Researcher: Which surface does the binder cover on this archaeal thioredoxin domain-containing protein?
Target: MPEAYGGSIALHDLLRDRIVVLAFYPSPFGMMCGVELKHLKDMYDEFRSAGAEVVGLATNSVPVMSAWRERLDLPFPQLSDLDGAVSSAYGLLLGKEGYLGGRCNRAVVIVDRDGIIRYRWIASDVIQAEEPDYDEVLEACRNISAALTSSPSPADSTR
Starting binder: DEDDEEFFIDMFKEQKERGKEALENGDYDKAKEIKKELKEFIKAKGKKLSKELLIKLYKILIL

This is the structural model for those sequences.
């Protein structure tokens, strides 16, 4: 699986440790990308209580993603997928034409600790002011976490 | 709420500045799409916003 970075933070390390709400978006500093991330910020404590981390991802450089995180004062990482490899692996990399060429679509994906996609919302038109149902995203995190606490892992030798 | 309103106002002002910079750099497609996104935001979210906020946002949009 391809890698993305936010300073010293690597995507694979985050995915190994916890459920991740992975927010893909095309335009750091853009209006709707900011609205979405502000909403996720406002709900961050609820996501953390549900056992999830929140991670933003775009096809911009590390310095751009770092400046964007700072601009919004986000408590969660903003990762650089500069070569588009992660976005492509999720089927979210836009074509080369147009003002958003080489960018990723707006999407929210929940990945569990085994790397399995458990939830996916993808904007039908990247320019329109579409948003996922954030309560639905949170509930998906809660359901995954509840399943983990009631069904011990087969890899747990102390079971 | 008041925190959300300040965020929207600040973002609109920043988009206006990004649009001005795009025009100065000759990137007319970028400037046009920035303005289009602001119009789409108002269209999609305007019913949930106070009249006072909408007036402020429209003033930023048209200037």
């Amino acid at each position: 699986m391809p890698e993305a970075y936010g300073g010293s933070i690597a995507l694979h390390d985050l995915l190994r440790d916890r459920i991740v709400v992975l927010a893909f978006y095309p335009s750091p500093f853009g209006m709707m990308c900011g609205v979405e991330l502000k909403h996720l910020k406002d709900m961050y404590d609820e996501f953390r209580s549900a056992g999830a981390e929140v991670v933003g991802l775009a096809t911009n450089s590390v310095p751009v993603m770092s400046a964007w995180r700072e601009r919004l004062d986000l408590p969660f990482p903003q990762l650089s997928d500069l070569d588009g490899a992660v976005s492509s692996a999720y089927g979210l990399l836009l074509g080369k034409e147009g003002y958003l060429g080489g960018r990723c679509n707006r999407a929210v994906v929940i990945v569990d600790r085994d790397g399995i996609i458990r939830y996916r919302w993808i904007a039908s038109d990247v320019i329109q002011a579409e948003e996922p149902d954030y309560d639905e995203v949170l509930e998906a995190c809660r359901n995954i976490s509840a399943a983990l606490t009631s069904s011990p892992s087969p890899a747990d030798s102390t079971r | 709420d008041e925190d959300d309103e300040e965020f929207f106002i600040d973002m609109f002002k920043e988009q206006k500045e990004r649009g001005k910079e795009a025009l100065e750099n000759g990137d007319y497609d970028k400037a046009k799409e920035i303005k289009k996104e602001l119009k789409e935001f108002i269209k999609a979210k305007g019913k949930k916003l106070s009249k006072e906020l909408l007036i402020k946002l429209y003033k930023i949009l048209i200037l």

Modeller: Its first two helices lie across the target's Phe29, Met31 and Val35, reaching loops around Tyr99 and Ile127, with Lys38, Arg71 and Glu131 at the rim. Every structure and effect on binding here comes from computation, not experiment.

Researcher: Take glutamine in place of the binder's Asp3, isoleucine in place of Glu14, asparagine in place of Arg18 and lysine in place of Phe41. The acids pair with target Lys38 and Arg71, Arg18 touches Phe29, and Phe41 touches Met31 and Val35.

Modeller: Predicted affinity falls sharply, and the variant cannot be placed reliably. Lost salt bridges or a charge against hydrophobic residues could be responsible. The starting design stays.

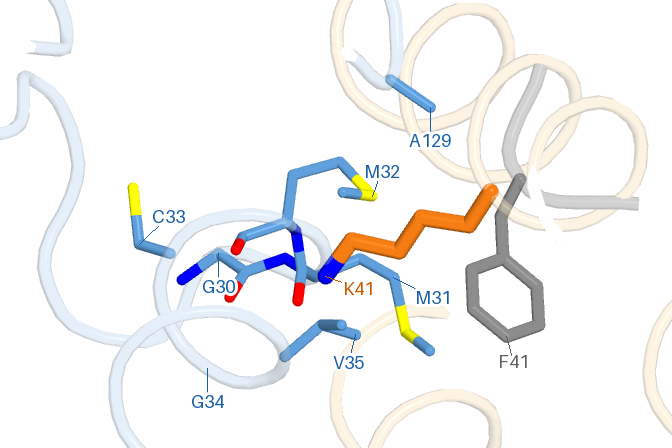
Lysine in place of Phe41, overlaid on the earlier pose near target Met31 and Val35, with the old side chain gray, the new orange and the target blue. Only one of the repeated predictions is pictured each time, with dashes for its possible hydrogen bonds; only those that persist from model to model count as bonds in the text.

Researcher: What about tyrosine in place of Phe8, which grazes target Met31 and Val35?

Modeller: Predicted binding is improved, making this the best design so far. Tyrosine rests against Val35, perhaps a snugger fit for the ring.

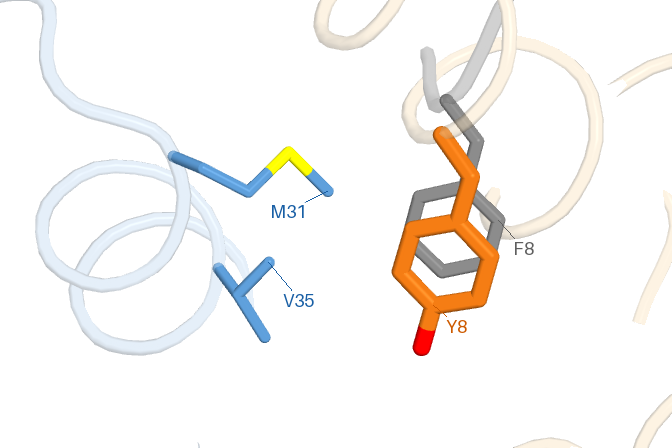
Tyrosine in place of Phe8, with target Met31 and Val35.

Researcher: And methionine in place of Lys36, which lies against target Ile127?

Modeller: It underperforms in silico, so lysine stays. Methionine only brushes Tyr99 and Ile127, suggesting looser packing despite its greater hydrophobicity.

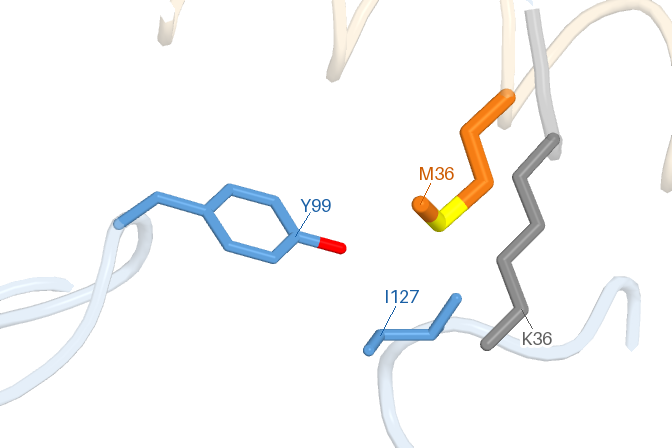
Methionine in place of Lys36, with target Tyr99 and Ile127.

Researcher: How does phenylalanine in place of Glu33 fare? The glutamate touches target Tyr99 and Ile127.

Modeller: Predicted affinity rises sharply, and the swap is kept. The ring holds those contacts and adds Leu100, a hydrophobic pocket that probably suits it better than a carboxylate. The binder's Glu37 also gains a salt bridge to target Arg106 and a hydrogen bond to Met31's backbone.

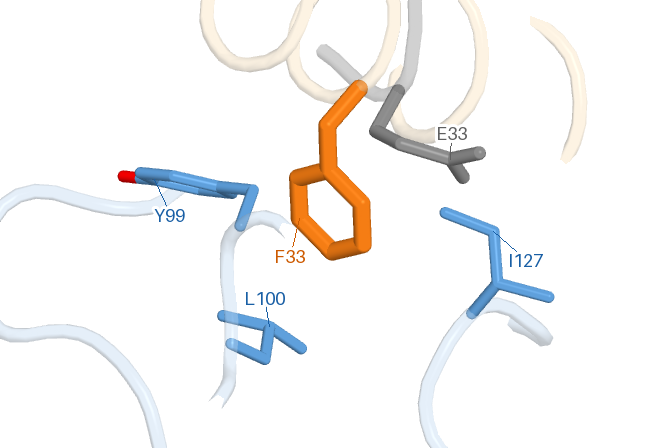
Phenylalanine in place of Glu33, with target Tyr99, Leu100 and Ile127.

Researcher: What of lysine in place of Tyr58, on the third helix, with no lasting target contact?

Modeller: Predicted binding is essentially unchanged, and tyrosine remains. Lysine makes no stable contact either.

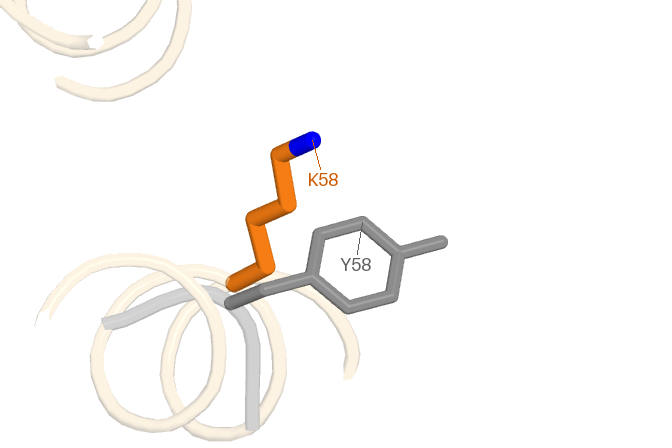
Lysine in place of Tyr58, with no target residue near enough to draw.

Researcher: Consider leucine in place of Glu14, glutamate in place of Asp29, asparagine in place of Glu40 and arginine in place of Ser50. Glu14 pairs with target Arg71, Asp29 grazes Tyr99, Glu40 touches Ile127 and Gln128, and Ser50 has no regular partner.

Modeller: Together they are predicted to stabilize the complex, and all carry forward. Leu14 packs against target Phe29 and Arg71, while the binder's Asp10 takes over the salt bridge. Glu29 and Asn40 hydrogen-bond to the backbones of target Tyr99 and Ile127, respectively, and Arg50 stays clear. The binder's Arg18 gains a bond to target Ser27, though Tyr8 loses Val35. No single swap can claim the gain.

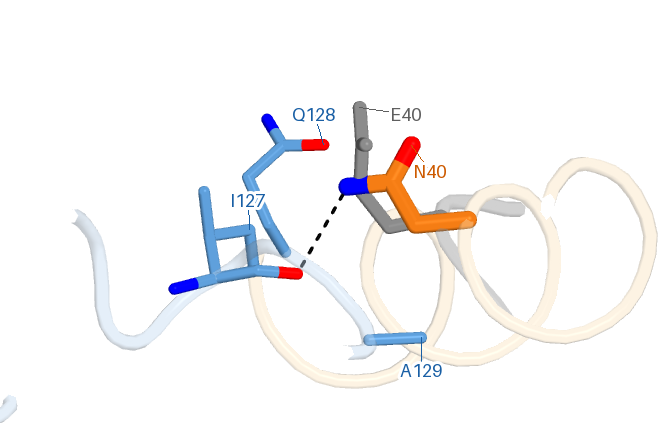
Asparagine in place of Glu40, with target Ile127, Gln128 and Ala129.

Researcher: And tyrosine in place of Lys30, which leans on target Tyr99?

Modeller: That is expected to reduce affinity, so it is dropped. The ring still touches Tyr99 and hydrogen-bonds to target Ser27, but the binder's Arg18 and Glu29 lose their bonds to Tyr99, and Asp10 its salt bridge. Its bulk may displace useful neighbors.

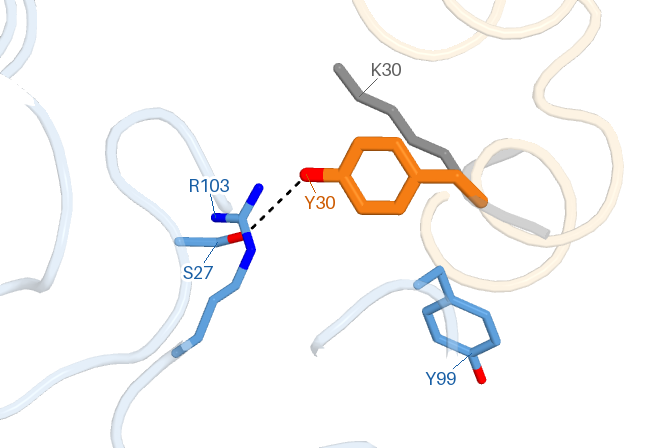
Tyrosine in place of Lys30, with target Ser27, Tyr99 and Arg103.

Researcher: What happens with glutamine in place of Ala44, which just reaches target Ala129?

Modeller: Predicted affinity holds level, and alanine stays. Glutamine hydrogen-bonds to Gln128 and Ala129's backbone, but the binder's Glu37 and Phe41 lose contacts with target Met31 and Val35. Gains and losses may cancel.

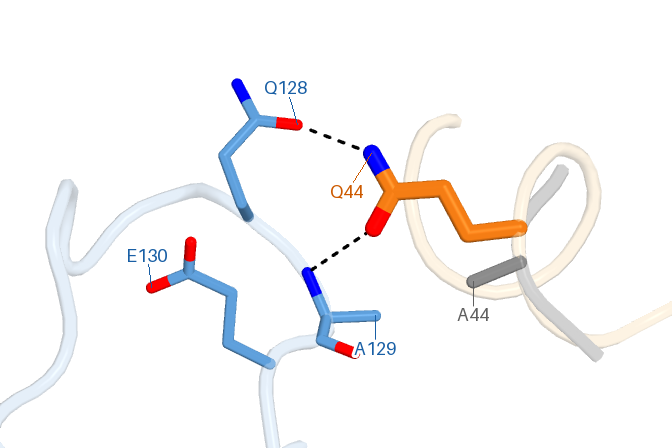
Glutamine in place of Ala44, with target Gln128, Ala129 and Glu130.

Researcher: How about glutamate in place of Asp3, now only skimming target Lys38?

Modeller: Predicted binding is about the same, so it is not adopted. The longer acid finds no consistent partner, and there was little to lose.

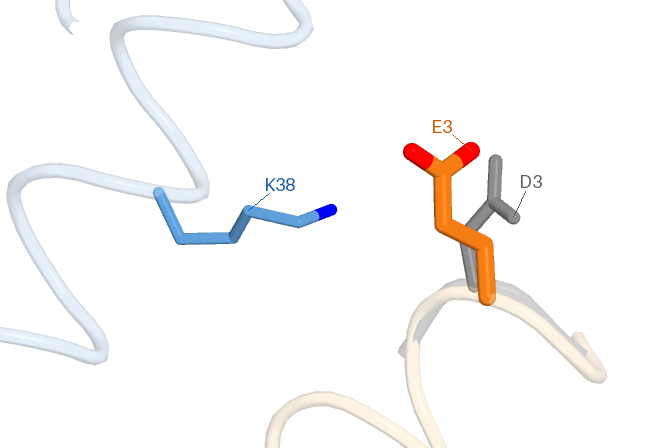
Glutamate in place of Asp3, with target Lys38.

Researcher: Take arginine in place of Phe33, which sits among target Tyr99, Leu100, Val126 and Ile127.

Modeller: Predicted binding is reduced, and phenylalanine stays. Arginine keeps Tyr99 and Ile127 but misses Leu100 and Val126, and nearby hydrogen bonds from the binder's Arg18 and Glu29 vanish. Like glutamate, it seems too polar for this pocket.

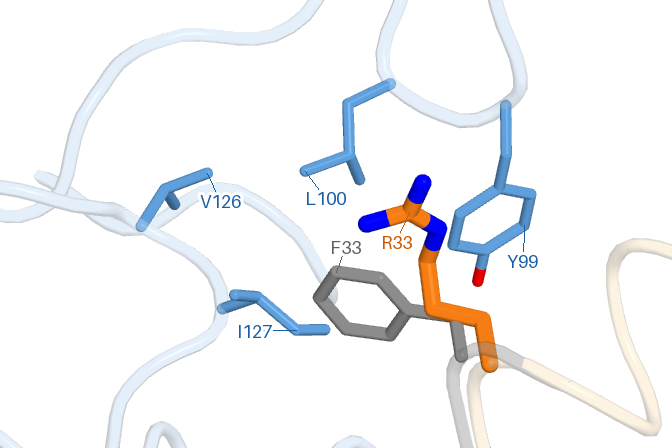
Arginine in place of Phe33, with target Tyr99, Leu100, Val126 and Ile127.

Researcher: What about glutamate in place of Asp10, arginine in place of Met11, methionine in place of Leu14 and tryptophan in place of Lys36? On the target, Asp10 pairs with Arg71, Met11 touches Met31, Leu14 touches Phe29 and Arg71, and Lys36 touches Ile127.

Modeller: This variant underperforms badly in silico and is discarded. Met14 and Trp36 retain the old contacts, but Glu10 drops the salt bridge, and Arg11, still on Met31, brings positive charge near Arg71. Electrostatics is a plausible cause, though no swap is isolated.

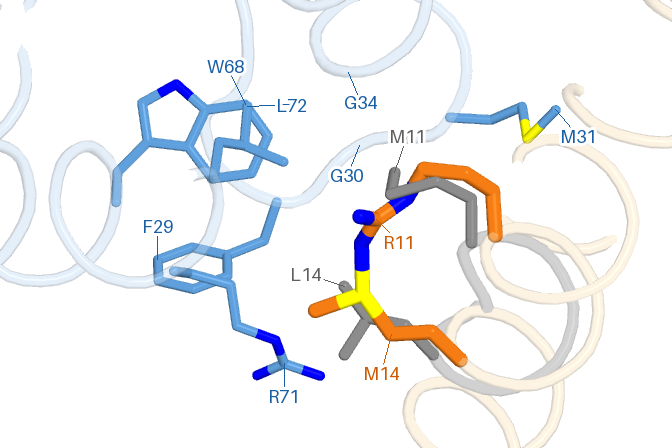
Arginine in place of Met11 and methionine in place of Leu14, with target Phe29, Met31 and Arg71.

Researcher: Suppose leucine goes in place of Met11, Gln15 and Glu29, and isoleucine in place of Lys30. Met11 and Gln15 touch target Met31, Gln15 and Glu29 bond to the backbones of target Phe29 and Tyr99, and Lys30 touches Tyr99.

Modeller: The set is predicted to destabilize the complex severely, so none is kept. Leu11, Leu15 and Ile30 still pack against the target, but Leu29 loses touch. Leucine side chains cannot hydrogen-bond, and losing those backbone anchors may explain the drop.

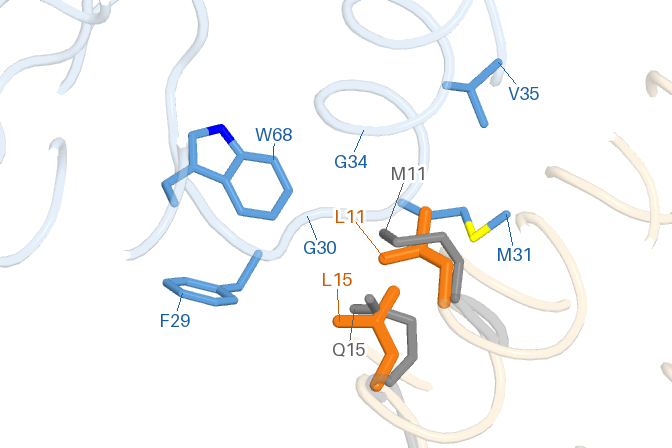
Leucine in place of Met11 and Gln15, with target Phe29, Gly30 and Met31.

Researcher: And serine in place of Asp3, in marginal contact with target Lys38?

Modeller: Predicted affinity is effectively unchanged, and aspartate remains. Serine also just grazes Lys38, so charge here appears dispensable.

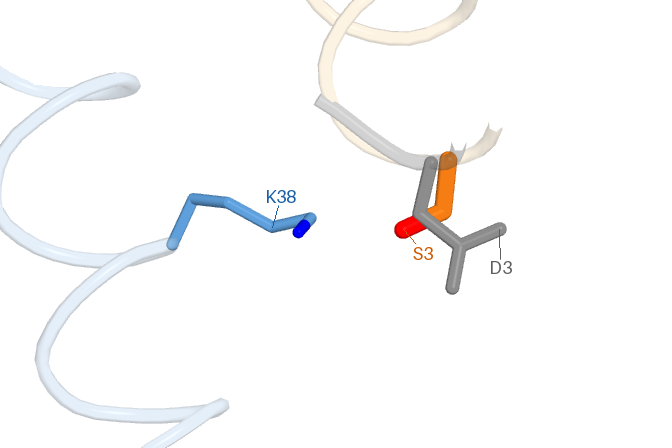
Serine in place of Asp3, with target Lys38.

Researcher: Consider phenylalanine in place of Met11 and Asn40, isoleucine in place of Leu14 and leucine in place of Phe41. Met11 and Phe41 touch target Met31, Leu14 touches Phe29 and Arg71, and Asn40 bonds to Ile127's backbone.

Modeller: Predicted binding is greatly reduced, and the best design so far stands. No dependable binding arrangement emerges, so contacts cannot explain the loss. Altered shapes around Met31 are one possibility.

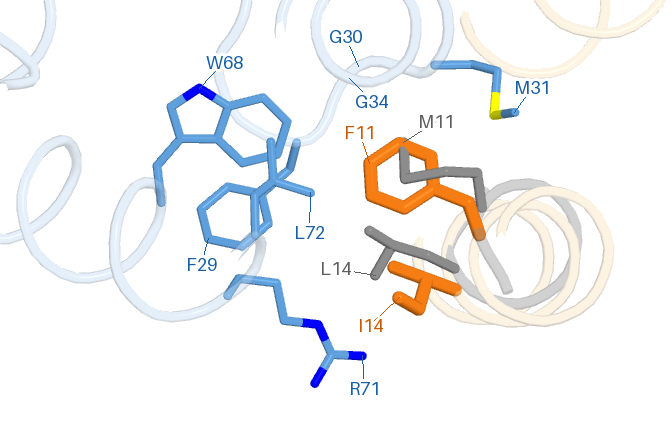
Phenylalanine in place of Met11 and isoleucine in place of Leu14, with target Phe29, Met31 and Arg71.

Researcher: What of valine in place of Ala44, at the edge of target Ala129?

Modeller: It performs about equally in silico and is left out. Valine packs against Ala129, perhaps offset by the binder's Asp10 and Asn40 losing target Arg71 and Gln128.

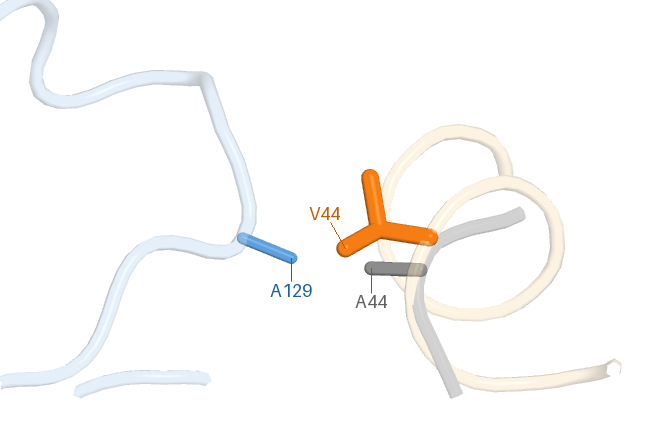
Valine in place of Ala44, with target Ala129.

Researcher: And lysine in place of Leu14, which rests on target Phe29 and Arg71?

Modeller: Predicted affinity falls steeply, so leucine stays. Lysine loses Phe29 and sits against Arg71, while the binder's Asp10 salt bridge disappears. Repulsion between the positive charges is the likely reason.

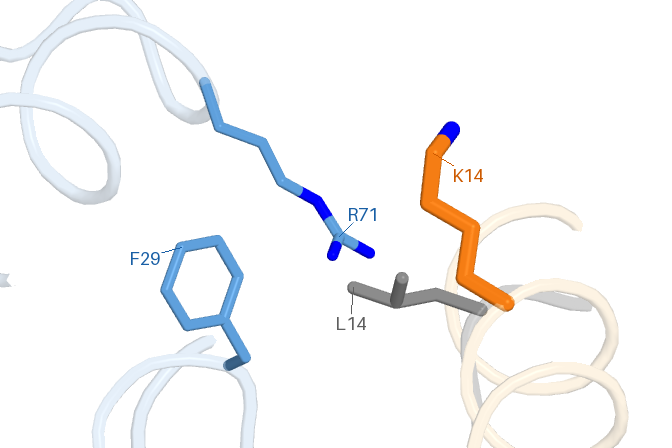
Lysine in place of Leu14, with target Phe29 and Arg71.

Researcher: Which design is best overall?

Modeller: The one carrying Tyr8, Leu14, Glu29, Phe33, Asn40 and Arg50. Its predicted binding is greatly improved over the start, with a confidently modelled interface.
Final binder: DEDDEEFYIDMFKLQKERGKEALENGDYEKAKFIKKELKNFIKAKGKKLRKELLIKLYKILIL

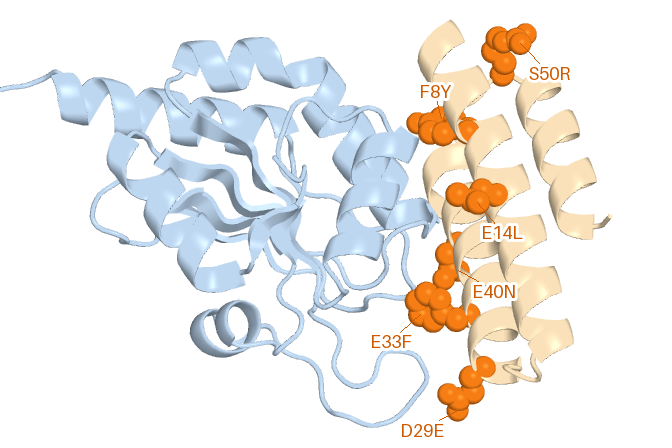
The final complex, with the target pale blue, the binder pale orange and changed side chains as orange spheres.

Researcher: What does this target want from a binder?

Modeller: The predictions favor an aromatic ring at binder position 33, in the pocket of target Tyr99, Leu100, Val126 and Ile127. They favor tyrosine at 8 and lysine at 30 and 36, and, on evidence from combined swaps, leucine at 14.

The best model surrounds target Met31 with the binder's Met11, Phe12, Leu38 and Phe41, while Phe7 covers target Val35. Polar binder residues Gln15, Glu29, Glu37 and Asn40 anchor to the target's backbone, and Asp10 pairs with target Arg71. Binder positions 3, 44 and 58 tolerate the swaps tried.

The predictions argue against positive charge beside target Arg71, charged side chains at binder position 33, and trading backbone hydrogen bonds for hydrophobic bulk.